Scientist: The target is a TPR repeat from Chlorobiaceae, possibly one domain of a larger protein: MSGSVQFSTAILLLTLLLTAAEPAAGPLTAEEYYLSGKAKYHLKDYTGAIEDYNRAIELAPEVAKFFGSRGAAKRKLGDKRAAIADAQQAARLGDRQAQRILRFFGYDW

The starting binder is a nanobody, numbered sequentially rather than by an antibody scheme: QLQLVESGGGLVQAGGSMRLSCAASRNTAFFTVGWHRQAPGKQRELVAKIGLTDTSYADSVKGRFTISRDNTKNTVYLQMNSLKVEDTAVYYCAAFNHETRDLYWGQGTQVTVSS

Where do they meet?

Colleague: At a mostly helical site around target F104 and F105. Binder T32 in CDR1 and F96 in CDR3 touch both rings. Binder H36, A94 and L103 lie against F104, while L46, K49 and H98 lie against F105. These structures are computer models, and every binding effect is predicted from them, not measured.

Scientist: The starting nanobody is our template until a variant beats it. Predict the consequence of T32V with A94M for target engagement.

Colleague: Probably much weaker engagement. In the template, both residues touch target F104, and T32 also reaches F105. The variant has no reliable bound arrangement. Methionine may be too long for the space alanine occupies, but this pair cannot separate the two mutations.

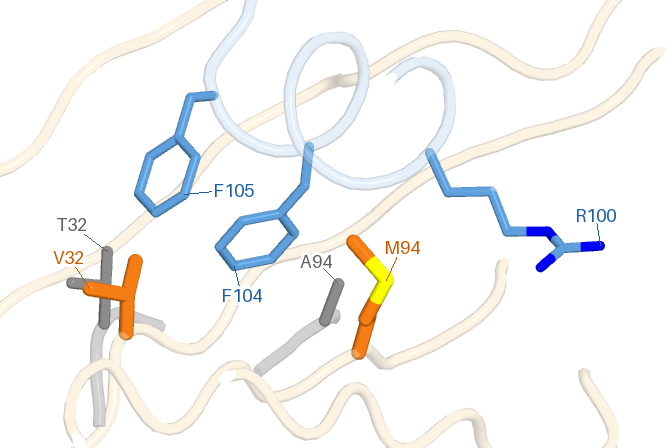
T32V and A94M beside target R100, F104 and F105, with old side chains gray, new ones orange and target residues blue. The close-ups each come from a single predicted structure, whose polar contacts are dashed; the discussion ignores those that don't recur across predictions.

Scientist: Is V33Q likely to make the binder stickier?

Colleague: No, it is predicted to be less sticky. This CDR1 position only grazes target F104, whether valine or glutamine, so the contacts don't explain the decline. Valine may help support the binder's local structure.

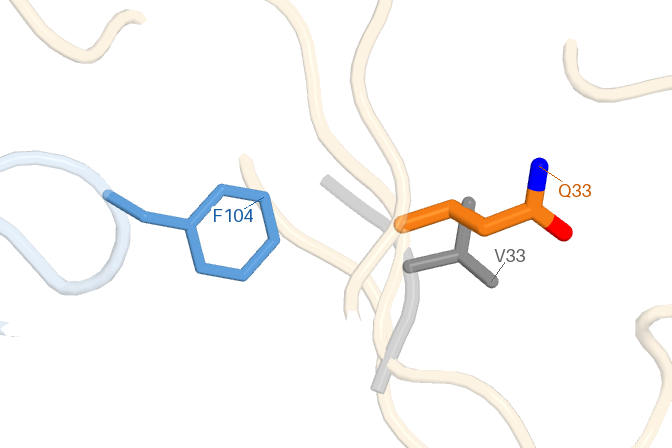
V33Q near target F104.

Scientist: Describe the binding consequence of F96L with L103F.

Colleague: A steep predicted decline. In the template's CDR3, F96 rests on target I101, F104 and F105, and L103 on target R100 and F104. With the side chains exchanged, the binder cannot be placed with confidence. The composition is unchanged, which suggests that shape and placement matter beyond hydrophobicity.

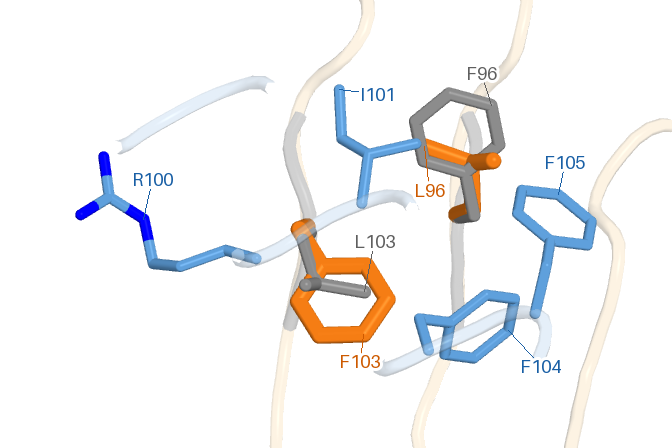
F96L and L103F laid onto the template's pose, with target R100, I101, F104 and F105.

Scientist: Is T32A with F96Y deleterious to binding?

Colleague: Yes, severely so in the prediction. Both original residues touch the two target phenylalanines, and no convincing complex emerges for the variant. Alanine offers less packing surface, while tyrosine brings a hydroxyl toward a nonpolar patch. Either could be costly.

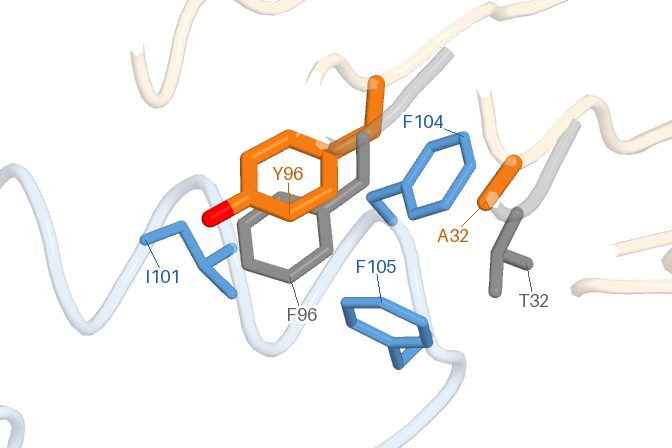
T32A and F96Y with target I101, F104 and F105.

Scientist: Briefly, what is the expected effect of G34M with K49V?

Colleague: It is expected to diminish binding greatly. G34 in CDR1 just brushes target F104, and K49 in CDR2 leans on target F105. The variant's placement is uncertain. Methionine might crowd a spot that had no side chain, or valine might lack lysine's reach.

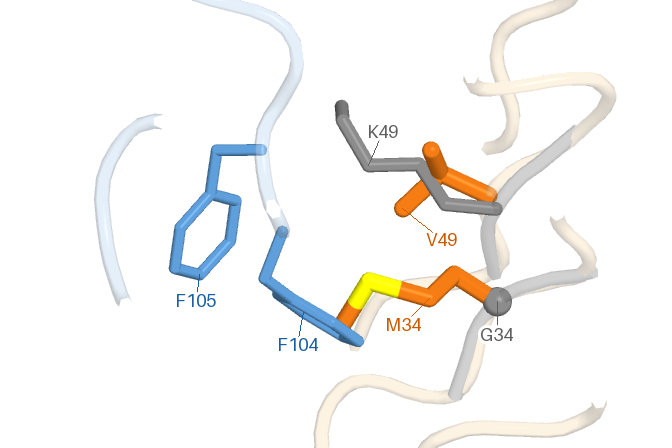
G34M and K49V superimposed on the template's pose, with target F104 and F105.

Scientist: What verdict would you give A94E with H98I?

Colleague: Very unfavourable; predicted binding falls sharply. These CDR3 positions originally touch target F104 and F105 respectively, and the variant yields no trustworthy interface. Burying glutamate's charge against a phenyl ring is a plausible penalty, though the isoleucine may contribute.

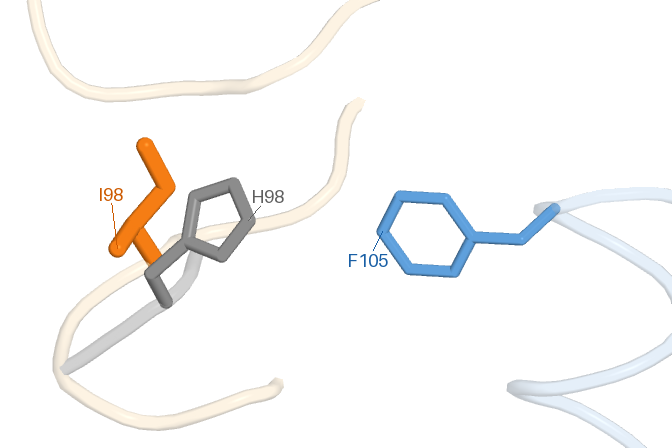
H98I, with the variant laid onto the template's pose, near target F105.

Scientist: Predict the consequence of H98D with R101M for engagement.

Colleague: Probably stronger engagement. Both sit in CDR3. Position 98 trades histidine's contact with target F105 for a salt bridge from aspartate to target R75. Binder R101 only skims target G68, A72, Q97 and I101, whereas M101 settles against A72 and makes a backbone hydrogen bond to Q97. Binder F96 also gains contact with R75.

Adding a negative charge and removing a positive one plausibly suits a surface carrying R75 and K76, although neither mutation can take sole credit. Both enter the template.

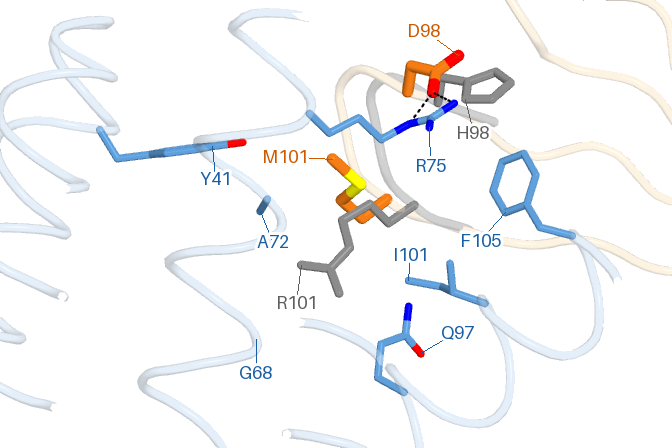
H98D and R101M with target residues including A72, R75, Q97 and F105.

Scientist: Is F96Q likely to make this template stickier?

Colleague: No, far less sticky by prediction. The binder's ring spans target R75, I101, F104 and F105, and with glutamine there is no dependable docking. This single mutation points to a need for the broad nonpolar face that a flexible amide lacks.

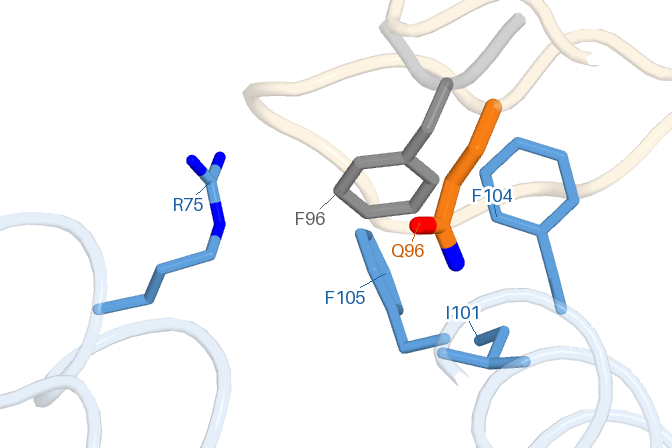
F96Q with target R75, I101, F104 and F105.

Scientist: Sum up the binding consequence of F96V.

Colleague: A large computed decline. Valine still touches target F104 and F105 but no longer reaches R75 or I101. The binder also loses the D98 salt bridge and both M101 interactions, with target A72 and Q97. I infer that phenylalanine helps position the surrounding loop, which a smaller hydrophobic residue cannot do as well.

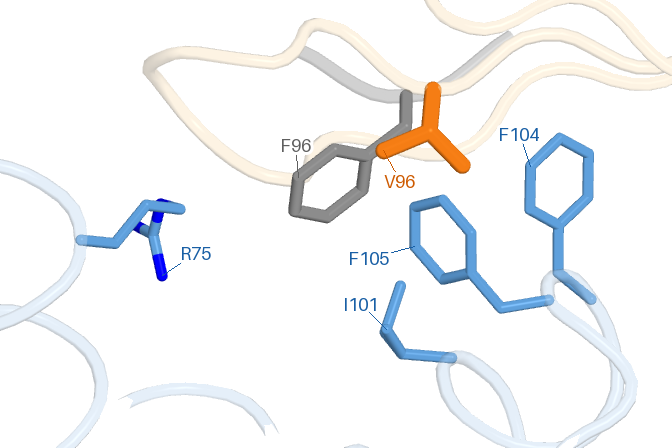
F96V with target R75, I101, F104 and F105.

Scientist: Is T32W with F96D deleterious?

Colleague: Yes, it is predicted to be highly deleterious. The template uses both positions to cover the target's aromatic patch, and the variant finds no credible fit. Aspartate puts a charge in place of the ring, which could suffice given the single mutations at 96. Tryptophan's bulk may add crowding.

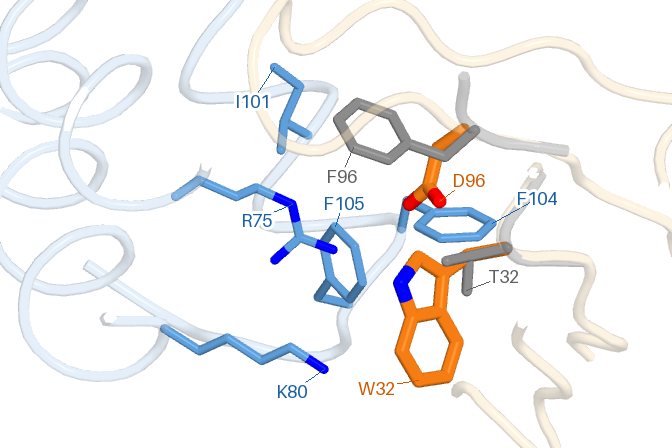
T32W and F96D laid onto the template's pose, with target R75, K80, I101, F104 and F105.

Scientist: What is the expected effect of A94T with D98T?

Colleague: Binding is expected to drop greatly. In the template, A94 touches target F104 and D98 pairs with target R75; the variant's contacts are too uncertain to describe. Threonine adds a polar branch at 94 and removes the charge at 98, so both interactions could suffer.

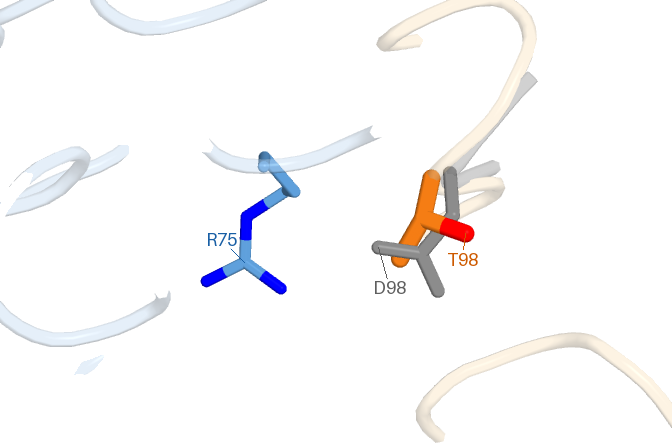
D98T beside target R75.

Scientist: Your verdict on D54W with F96K?

Colleague: Strongly unfavourable; modelled binding goes far down. D54 in CDR2 has only glancing contact with target K80, whereas F96 is central. No well-defined complex results. Lysine removes the ring and brings positive charge near target R75, making it the likelier cause, though D54W is not tested alone.

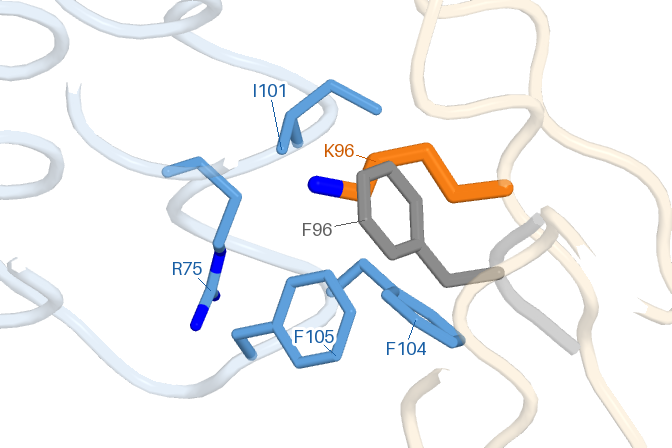
F96K with target R75, I101, F104 and F105.

Scientist: Predict what L103V does to engagement.

Colleague: Probably stronger engagement. Leucine at this CDR3 position touches target R100 and F104. Valine keeps both and adds target I101, while binder F96 loses contact with target R75. The shorter, branched side chain may let the loop sit more snugly against the helix. L103V joins the template.

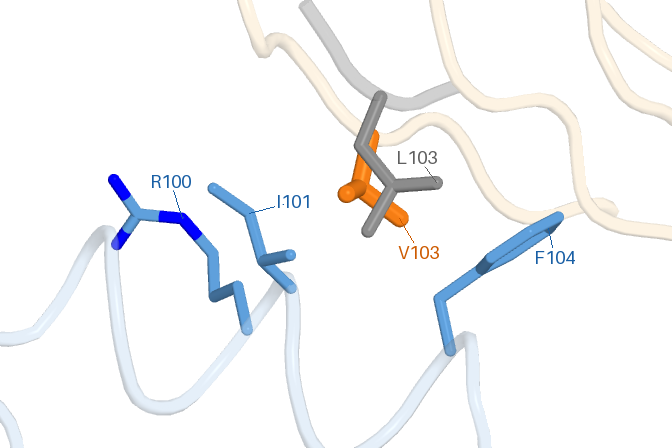
L103V with target R100, I101 and F104.

Scientist: Is F96W with D102W likely to make the binder stickier?

Colleague: No, it is expected to be much less sticky. Binder F96 covers target I101, F104 and F105, while D102, also in CDR3, scarcely meets target Q97. The variant has no reliable placement. Tryptophan may be too large at 96 despite being aromatic, or the change at 102 may disturb the loop.

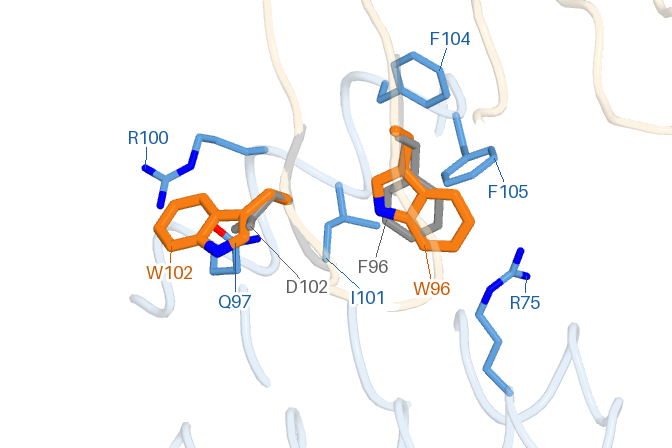
F96W and D102W with target residues including Q97, I101, F104 and F105.

Scientist: Describe G34K with E99H.

Colleague: A large predicted decline. Binder G34 lies at the edge of target F104, and in the current template E99 in CDR3 forms a salt bridge with target K76. The variant cannot be docked convincingly. Losing that acid and inserting a long, charged side chain near the ring could each hurt.

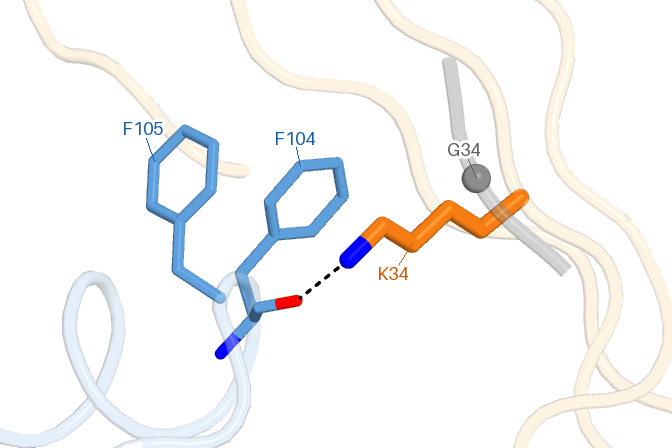
G34K near target F104 and F105.

Scientist: Is G34F with E99W deleterious?

Colleague: Yes, deleterious in the prediction. The binder adopts a different pose, in which F34 contacts target E32 and L35, whereas glycine brushed F104. W99 has no lasting target partner, so the bridge to K76 is gone. The new contacts apparently do not compensate for leaving the original arrangement.

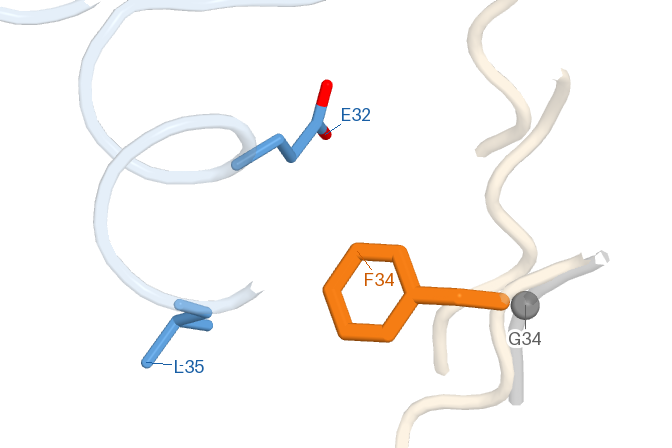
G34F with target E32 and L35, the old binder laid onto the new pose.

Scientist: In short, what effect is expected from D98Y?

Colleague: It is expected to weaken binding greatly. Tyrosine hardly reaches target R75, where aspartate makes a salt bridge. Binder E99 also loses its bridge to target K76, and M101 its packing against target A72. This isolates position 98 and suggests that its small acidic side chain helps anchor its neighbours.

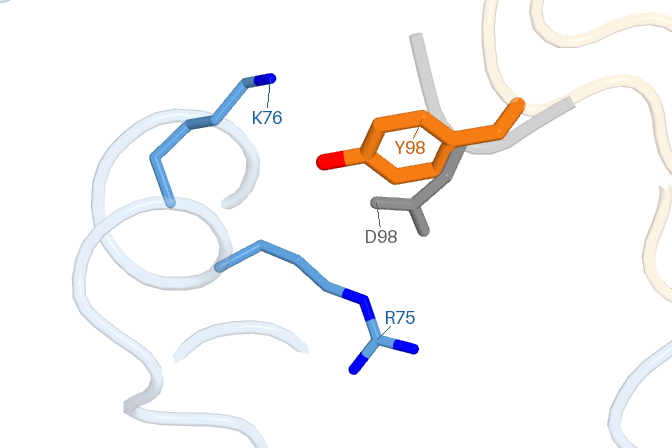
D98Y with target R75 and K76.

Scientist: What verdict would you give T28I?

Colleague: Neutral; predicted binding is about flat. Neither threonine nor isoleucine at this CDR1 position keeps contact with the target. Binder F96 regains its contact with target R75, without evident benefit. The template keeps T28.

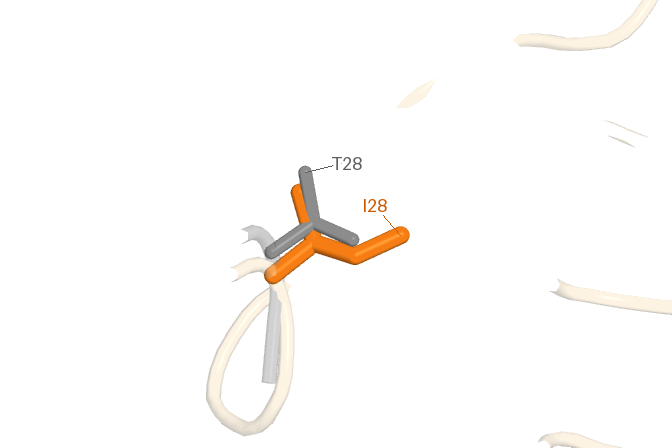
T28I, with no target residue close enough to draw.

Scientist: Predict the consequence of T32V alone for engagement.

Colleague: Probably stronger engagement, and it is carried forward. In this template threonine touches target F104, as does valine. Binder F96 regains target R75, but that also happens with the neutral T28I, so the contacts alone don't explain the gain. Valine replaces a hydroxyl with a methyl at nearly the same size, which plausibly suits the aromatic neighbour. This casts suspicion on A94M in the earlier pair, although the template has changed since.

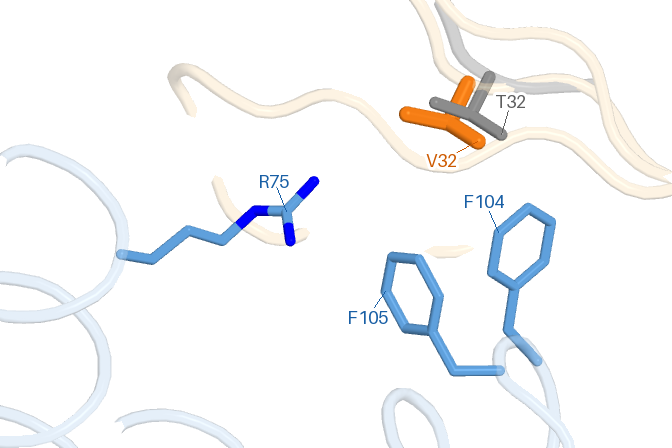
T32V with target R75, F104 and F105.

Scientist: Which design is best overall?

Colleague: The one carrying T32V, H98D, R101M and L103V. It is predicted to bind far better than the start, with a confidently modelled interface. Its sequence is: QLQLVESGGGLVQAGGSMRLSCAASRNTAFFVVGWHRQAPGKQRELVAKIGLTDTSYADSVKGRFTISRDNTKNTVYLQMNSLKVEDTAVYYCAAFNDETMDVYWGQGTQVTVSS

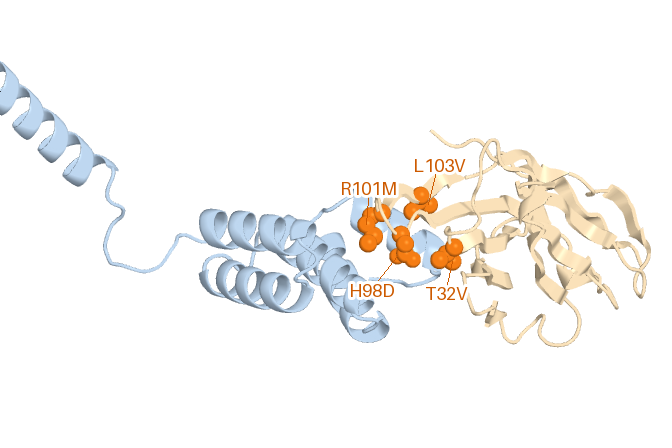
The whole final complex, with the target pale blue, the binder pale orange and side chains that differ from the start as orange spheres.

Scientist: What does this target want from a binder?

Colleague: The predictions favour closely fitted nonpolar packing around target I101, F104 and F105. Binder F96 is central, supported by compact valines at 32 and 103 and a small alanine at 94. Binder H36 touches F104 and hydrogen-bonds to its backbone, while L46 and K49 flank F105, though no variant isolates those three.

Beside that patch, they favour acids facing the target's basic residues: binder D98 with R75, and E99 with K76. Methionine at binder 101 adds packing on target A72 and a backbone hydrogen bond to Q97.

They argue most directly against replacing binder F96 or giving up the aspartate at 98. Enlarging binder G34 or A94 and replacing E99 also look risky, but that evidence comes only from paired mutations.